Scientist: This site mixes charged helix residues with a loop bearing tryptophan, so a binder must repay the cost of stripping water from charges while covering a greasy ring. The target is a heavy-metal-associated domain-containing protein from Promicromonospora, possibly just one domain of it.

Target: MRTTELYVNTGTCEHCRRALFTELSAVPGVWRVRIDATSGLVTFRTLSPVDRTRVETAVTDAGFEVRAWR

Starting antibody Fv: VH: EVQLVESGGGLVQPGGSLRLSCAASGFTFSDYYMHWVRQAPGKGLEWVGAIRVANGRTNYADSVKGRFTISADTSKNTAYLQMNSLRAEDTAVYYCARRDEEIDSRFFGYWGQGTLVTVSS VL: DIQMTQSPSSLSASVGDRVTITCRASQVIDMALAWYQQKPGKAPKLLIYAASELLSGVPSRFSGSGSGTDFTLTISSLQPEDFATYYCQQAYGDLLTFGQGTKVEIK

The two are predicted to dock like this:
């Protein structure tokens, strides 16, 4: 089981975070998505290595940008 | 209260077309994916496809790809399933579905009542 | 596609029985599995998500276990309202798939 961490330039509104949650939760093999709006830290779990391009597309589709991977 | 109401089902001949509607209320429609799931009489559940309402991106099961098109109209809070080149095996109750707010994956906490499509000569 | 195979296809049981239903995935799906209950003429009802997490309002006699490829739904003491068809569903792949269903009937 892997935990993946990244920073996103999140907005403060609930709908903005909900949109990010929705897009990330739809990425194959991604689950347990958690978003800390204060820090912009996003964490999620996978069994297999996630396709970073798929994750970046999901973040962009939600209206945000990946700032950094950890 | 989240509500999903399907409509547009009916009897259609093989090769014909039919459009189903899923009217949504009680939530911010553009925040979600809307899914279509069908169930042939006396059979199990089959996922048909989904749309990301905010941007119109779709995904489809192989059994319907190229024949079915999912769309959404945010001004009407309604998702659509356009079914073309219908076959007898498309006969089913069609549900629209959405994930629960508390759940972080594509598991469906909200379902409509379903609408029956019968494809028969 | 990820195929989901349920076992058994049907079973007969009495009120108070312990009932176990299994679901096997054709490949590793992590914990990305849900269980649904469906009664005739009704839409499915979500019971369990993430293999073992009970949805709010679902009775504690329902439990889920497993990870990877092999998953189990257990009803610890069957009640009259539990006679229904049960489906597993994976959400690991791009395409979502359901098991074929397990019908639980009164003996």
């Amino acid at each position: 089981m892997r935990t993946t961490e990244l920073y996103v330039n999140t907005g403060t509104c609930e709908h903005c975070r909900r949109a990010l949650f929705t897009e990330l939760s739809a990425v194959p093999g991604v689950w347990r998505v958690r978003i800390d709006a204060t820090s912009g830290l996003v964490t999620f779990r996978t069994l297999s290595p996630v396709d970073r391009t798929r994750v970046e597309t999901a973040v962009t589709d939600a209206g945000f940008e990946v700032r950094a991977w950890r | 209260e989240v509500q999903l109401v399907e409509s547009g089902g009916g009897l259609v001949q093989p090769g014909g077309s039919l459009r189903l509607s899923c009217a949504a209320s009680g939530f911010t429609f553009s925040d979600y994916y809307m899914h279509w799931v069908r169930q042939a009489p006396g059979k199990g559940l089959e996922w048909v496809g989904a749309i990301r309402v905010a941007n119109g991106r779709t995904n489809y099961a192989d059994s319907v790809k190229g024949r079915f098109t999912i769309s959404a109209d945010t001004s009407k809070n309604t998702a659509y399933l356009q079914m073309n080149s219908l076959r007898a095996e498309d006969t089913a109750v069609y549900y629209c579905a959405r994930r629960d707010e508390e759940i972080d994956s594509r598991f469906f906490g909200y379902w409509g009542q379903g609408t029956l499509v019968t494809v028969s000569s | 596609d990820i195929q989901m195979t349920q076992s058994p296809s049907s079973l007969s049981a009495s009120v108070g029985d312990r009932v176990t239903i299994t679901c096997r995935a054709s490949q590793v799906i992590d914990m990305a599995l849900a269980w649904y209950q469906q009664k005739p003429g009704k839409a499915p009802k979500l019971l369990i998500y993430a293999a073992s997490e009970l949805l709010s309002g679902v009775p504690s006699r329902f439990s889920g276990s497993g990870s990877g490829t092999d998953f189990t739904l257990t009803i610890s003491s069957l009640q009259p309202e539990d006679f229904a068809t049960y489906y597993c569903q994976q959400a690991y792949g791009d395409l979502l798939t359901f098991g074929q269903g397990t019908k639980v009937e009164i003996k």

Colleague: Every structure and binding effect here is computed, not measured. Numbering is sequential along each chain; H: and L: mark the antibody's heavy and light chains, and unprefixed residues are the target's.

Scientist: What do H:N55->H and L:M31->E do to binding?

Colleague: Predicted binding strengthens, making this mutant the baseline. In CDR-H2, asparagine only grazes E23 and D61, whereas histidine hydrogen-bonds to E23 and rests against D61. In CDR-L1, glutamate keeps methionine's packing on W31 and adds a salt bridge to R32. Either substitution could be responsible.

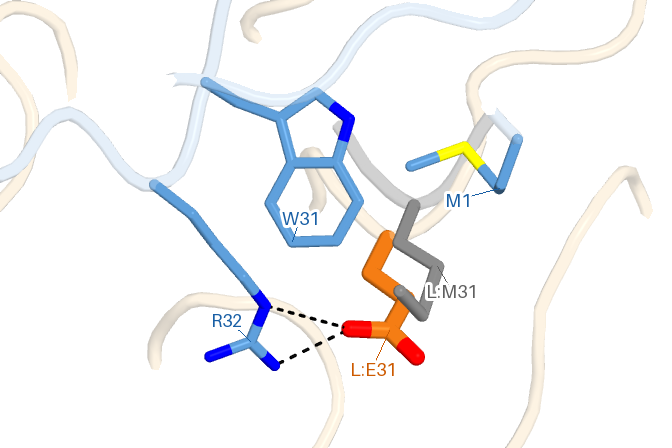
L:M31->E near W31 and R32, with the old side chain gray, the new one orange and target residues blue. These views use one predicted model apiece and draw its polar contacts as dashes; a bond that most other predictions lack is treated as absent in the text.

Scientist: Will H:R106->F, L:D30->S and L:D94->N make it bind worse?

Colleague: Yes, by prediction, so the baseline stays. In it, H:R106 skims S25 and A26, L:D30 hydrogen-bonds to W31, and L:D94 pairs with R54. Neutral asparagine cannot keep that salt bridge, but the mutant has no reliable pose to confirm a cause.

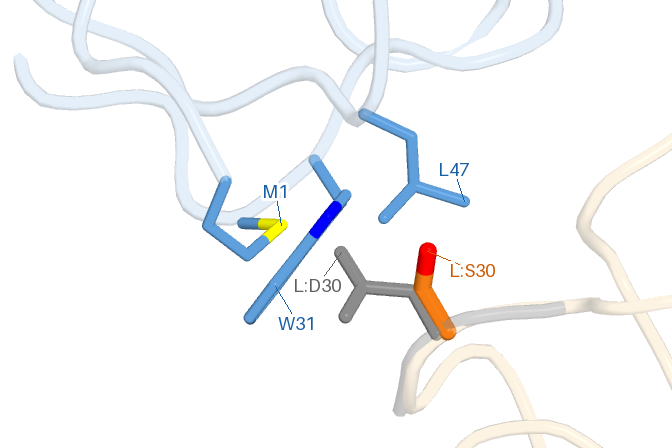
L:D30->S laid onto the earlier pose, near M1, W31 and L47.

Scientist: Would H:R52->Y with L:E31->M be a step backward?

Colleague: Yes, a large predicted one, and we discard it. The substitutions remove the charges that pair with E23 and R32, respectively. That may matter, though the mutant cannot be placed with confidence.

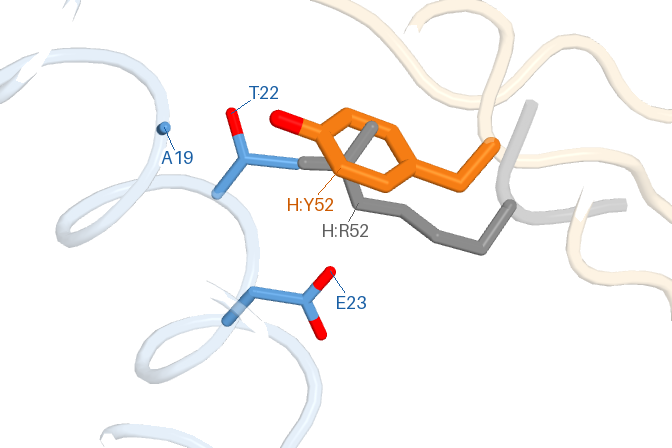
H:R52->Y near A19, T22 and E23.

Scientist: What follows from H:E101->L, L:D30->T and L:D94->E?

Colleague: Stronger predicted binding, and a new baseline. In CDR-H3, leucine packs on R18 where glutamate has no steady partner; arginine's hydrocarbon stem can suit a nonpolar neighbor. L:T30 keeps the W31 hydrogen bond and contact with M1 and L47, while L:E94 retains the R54 salt bridge. The gain comes despite L:E31 losing its bridge to R32.

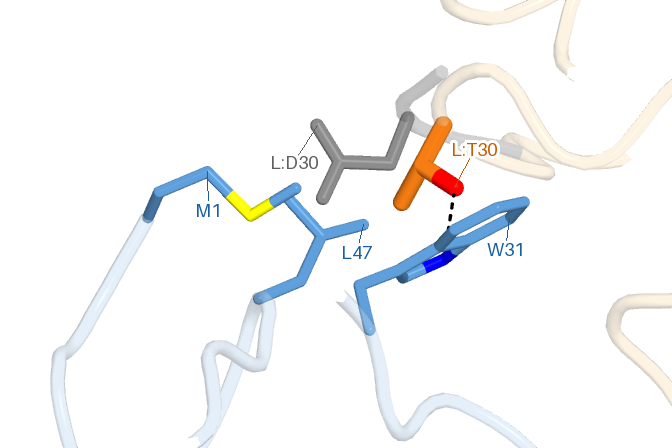
L:D30->T near M1, W31 and L47.

Scientist: Is a mutant with H:R52->N, L:Y92->F and L:E94->D going to bind worse?

Colleague: Yes, far worse in the prediction, so it is dropped. H:R52 gives up the charge facing E23, L:Y92 loses its hydroxyl near G29 and L47, and the acid facing R54 shortens. Aspartate reaches R54 in earlier designs, and without a trustworthy pose the blame stays unassigned.

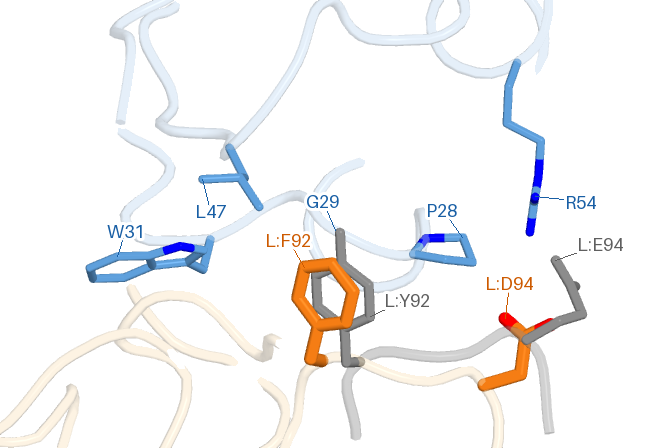
L:Y92->F and L:E94->D near P28, G29, L47 and R54.

Scientist: Do H:Y33->S, H:D104->Y and L:G93->E set us back?

Colleague: Yes, modelled binding falls sharply, and the baseline stands. No dependable pose emerges. Serine lacks the ring that lies on T22 and A26 and carries a hydroxyl to E23. H:D104 loses the charge that pairs with R32, and glutamate adds bulk beside P28.

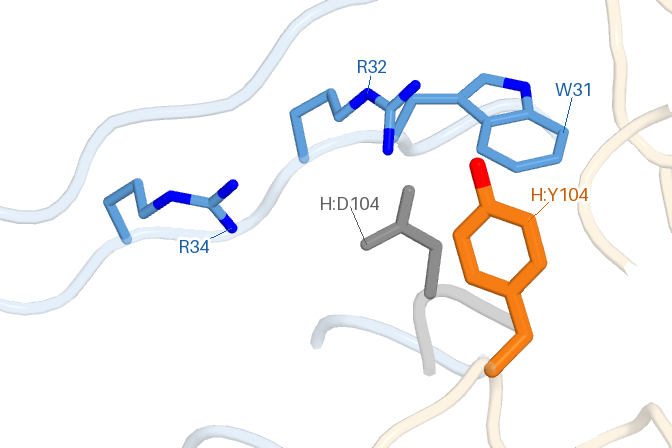
H:D104->Y laid onto the earlier pose, near W31, R32 and R34.

Scientist: What consequence does H:R106->P have alone?

Colleague: Predicted binding weakens, so arginine stays. It only brushes A26 and P28, and proline makes no lasting contact. However, nearby H:D104 leaves W31 and R32 for F21, suggesting that proline's constrained backbone reshapes CDR-H3.

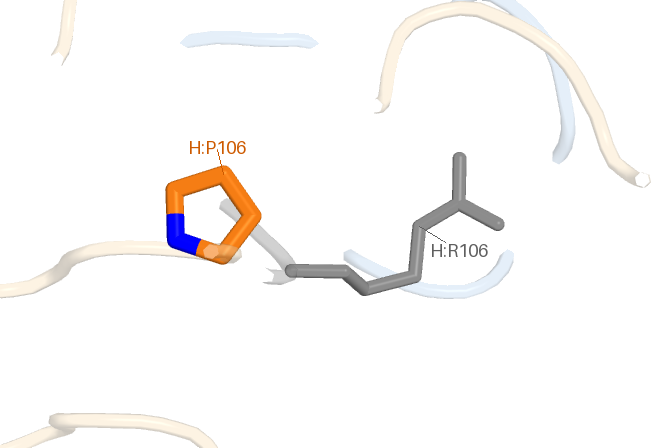
H:R106->P with the old binder laid onto the new pose, and no target residue close enough to draw.

Scientist: Will H:R52->Y with L:I29->P bind worse?

Colleague: Yes, much worse by prediction, with no credible pose, and neither is kept. Tyrosine again replaces the arginine against T22 and E23, and may fit poorly there. L:I29 has no steady target contact, but proline could distort CDR-L1.

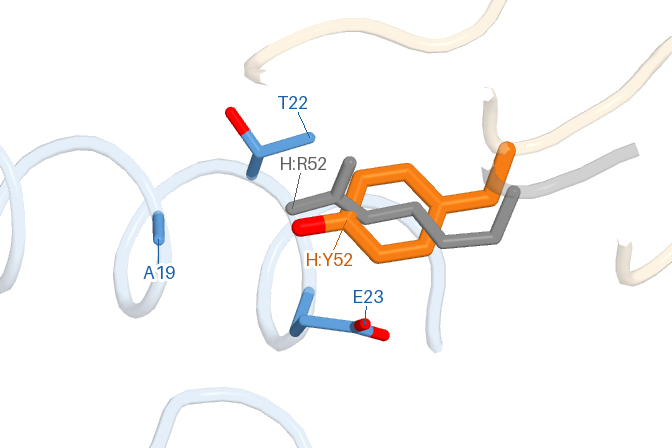
H:R52->Y beside A19, T22 and E23.

Scientist: Would H:Y33->N and H:R57->Q be a step backward?

Colleague: Yes, a big one in the model, leaving the baseline in place. Asparagine cannot reproduce tyrosine's broad contact with the helix, and glutamine cannot form arginine's salt bridge to D61. The pose is too uncertain to separate these losses.

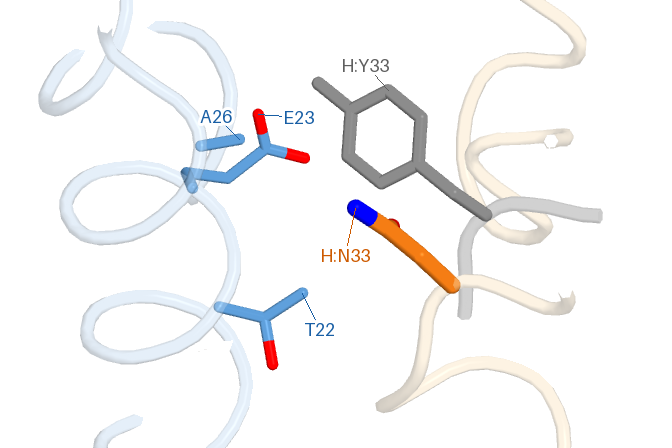
H:Y33->N near T22, E23 and A26.

Scientist: How do H:R99->F and H:I103->L affect binding?

Colleague: Predicted binding is about unchanged, and we keep the baseline. H:R99's hydrogen bond to S25 and H:I103's glancing contact with F21 vanish, and neither replacement engages steadily. H:Y33 also loses its E23 bond, but H:D104 gains R34 and H:R106 bonds to the S25 backbone, perhaps compensating.

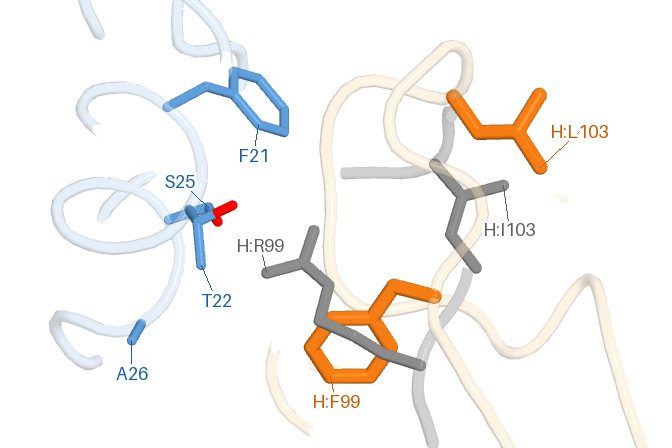
H:R99->F and H:I103->L near F21, T22, S25 and A26.

Scientist: Are H:R57->Y, H:L101->V and L:A32->S going to weaken binding?

Colleague: Yes, greatly in the prediction, so none carries forward. The charge facing D61 disappears, the side chain on R18 shortens, and a polar hydroxyl replaces a methyl hydrogen beside W31. Each could hurt, but there is no reliable pose to consult.

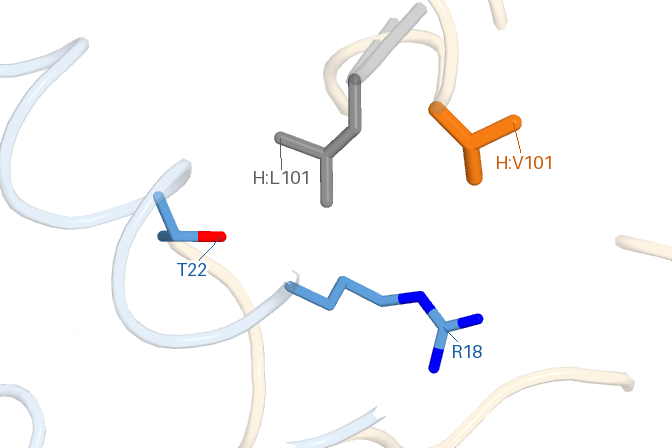
H:L101->V near R18 and T22.

Scientist: Is L:Y92->L a step backward?

Colleague: No, a predicted step forward, and it becomes the baseline. This CDR-L3 residue keeps its packing and backbone-to-backbone hydrogen bond with G29, though it leaves L47. Elsewhere H:D104 gains a salt bridge to R34. The ring is evidently dispensable, but the local contacts don't explain the gain.

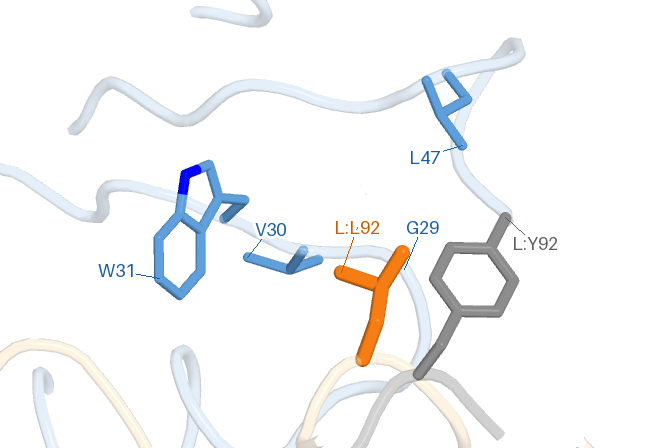
L:Y92->L near G29, V30, W31 and L47.

Scientist: What happens with H:R52->G and L:L95->S?

Colleague: Binding is predicted to strengthen, and both join the baseline. Arginine's salt bridge to E23 goes, while H:Y33 and H:H55 now pack against E23. Neither residue at L:95 contacts the target steadily. Glycine may give its neighbors room that tyrosine and asparagine do not, so the lost charge alone seems a poor explanation for those earlier mutants.

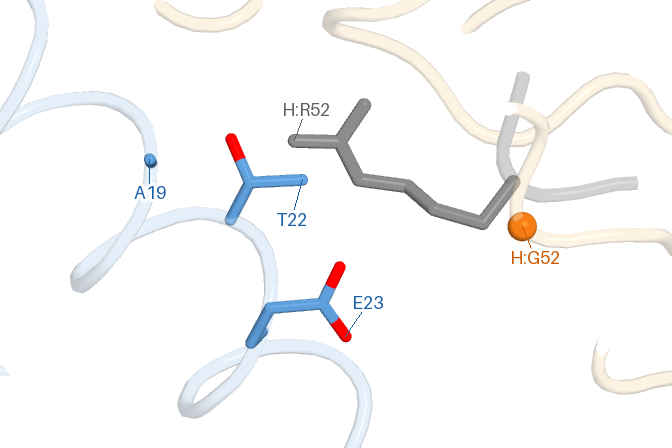
H:R52->G near A19, T22 and E23.

Scientist: Will the mutant with H:Y33->F and L:G93->S bind worse?

Colleague: Yes, far worse by prediction, so we drop it. Phenylalanine still covers T22, E23 and A26 but cannot hydrogen-bond to E23, possibly leaving a sheltered charge short of partners. Yet that bond also disappears in the roughly neutral H:R99->F mutant. Serine merely skims P28, as glycine does, but could strain its loop, and L:E31 loses a hydrogen bond to W31.

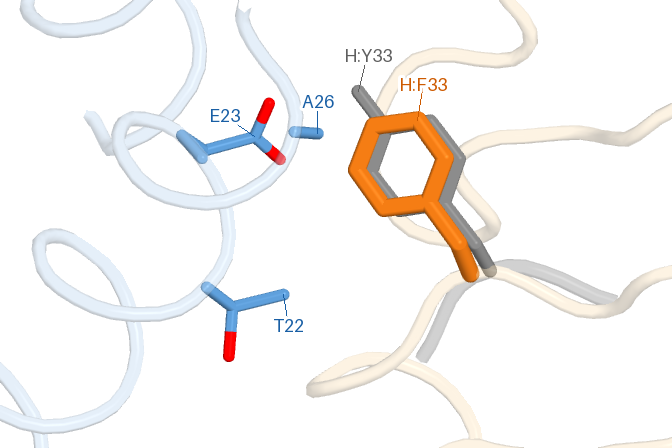
H:Y33->F near T22, E23 and A26.

Scientist: Would H:R99->S and H:D104->S set the binder back?

Colleague: No, they advance it in the prediction and give a new baseline. H:R99's bond to S25 goes, as do H:D104's packing on W31 and R32 and its bridge to R34. The new serines make little contact, but H:S105 leaves W31 and hydrogen-bonds to S25 and the T22 backbone. Smaller side chains plausibly let CDR-H3 settle against the helix.

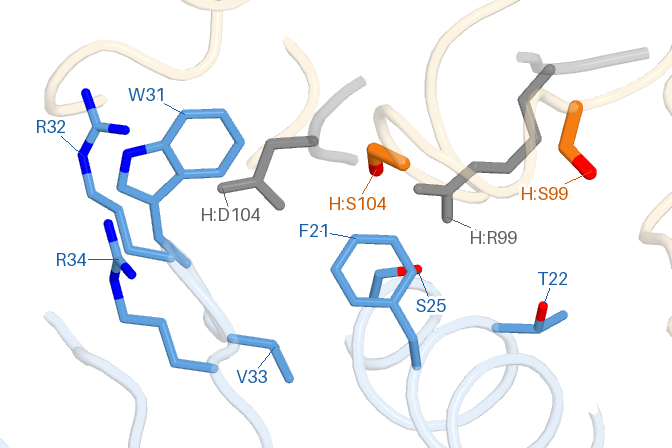
H:R99->S and H:D104->S near T22, S25, W31, R32 and R34.

Scientist: What does L:S52->D do?

Colleague: Essentially nothing to predicted binding, so the baseline is unchanged. Neither serine nor aspartate at this CDR-L2 position contacts the target steadily, so the added charge has no partner there.

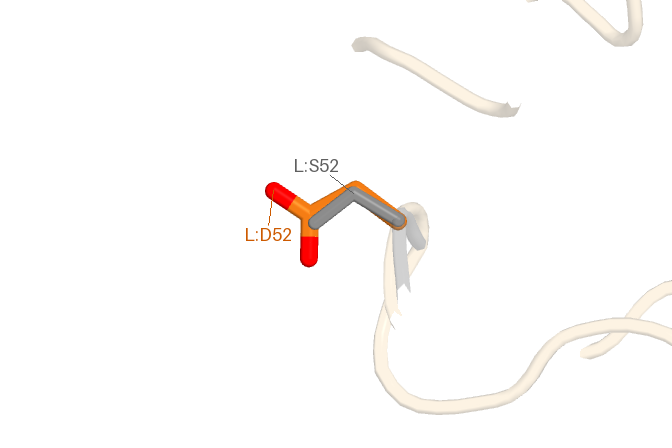
L:S52->D, with no target residue close enough to draw.

Scientist: Are L:E31->M and L:L92->Q going to make binding worse?

Colleague: Yes, in the model, and they are not kept. Methionine packs on W31 but loses glutamate's hydrogen bond. Glutamine keeps the backbone bond to G29 but loses leucine's packing there and on L47, a contact the baseline has regained. H:F107 also leaves W31, so the hold on this loop appears looser.

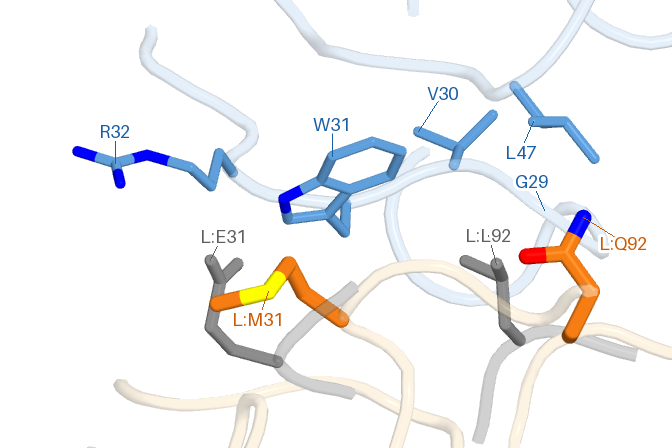
L:E31->M and L:L92->Q near G29, W31, R32 and L47.

Scientist: Which design comes out best overall?

Colleague: The current baseline, with a confidently modelled interface and far better predicted binding than the start. It carries H:R52->G, H:N55->H, H:R99->S, H:E101->L, H:D104->S, L:D30->T, L:M31->E, L:Y92->L, L:D94->E and L:L95->S.

Final sequence: VH: EVQLVESGGGLVQPGGSLRLSCAASGFTFSDYYMHWVRQAPGKGLEWVGAIGVAHGRTNYADSVKGRFTISADTSKNTAYLQMNSLRAEDTAVYYCARSDLEISSRFFGYWGQGTLVTVSS VL: DIQMTQSPSSLSASVGDRVTITCRASQVITEALAWYQQKPGKAPKLLIYAASELLSGVPSRFSGSGSGTDFTLTISSLQPEDFATYYCQQALGESLTFGQGTKVEIK

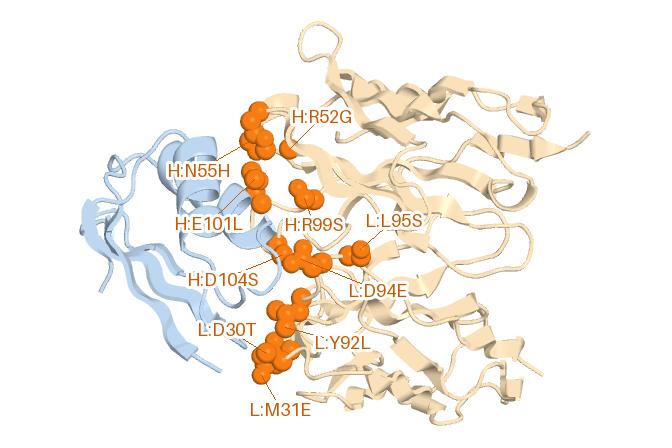
The final complex, with the target pale blue, the binder pale orange and side chains that differ from the start as orange spheres.

Scientist: So what does this target want from a binder?

Colleague: On the helices, the predictions favor tyrosine at H:33 and histidine at H:55, both packing and hydrogen-bonding at E23. They favor complementary charges too: H:R57 for D61, H:E102 for R18 and L:E94 for R54, with nonpolar H:L101 also on R18. Small residues at H:52, H:99 and H:104 seem to make room, with H:S105 bonding to T22 and S25.

On the loops, they favor surrounding W31 with H:F107, small L:A32 and L:A50, and hydrogen-bonding L:E31, while L:T30 and nonpolar L:L92 cover L47 and G29. They disfavor proline at H:106 and, less certainly because these come with other substitutions, tyrosine at H:52 or replacing H:Y33, H:R57 or L:G93. Avoid treating every salt bridge as essential, since several disappear as predicted binding improves.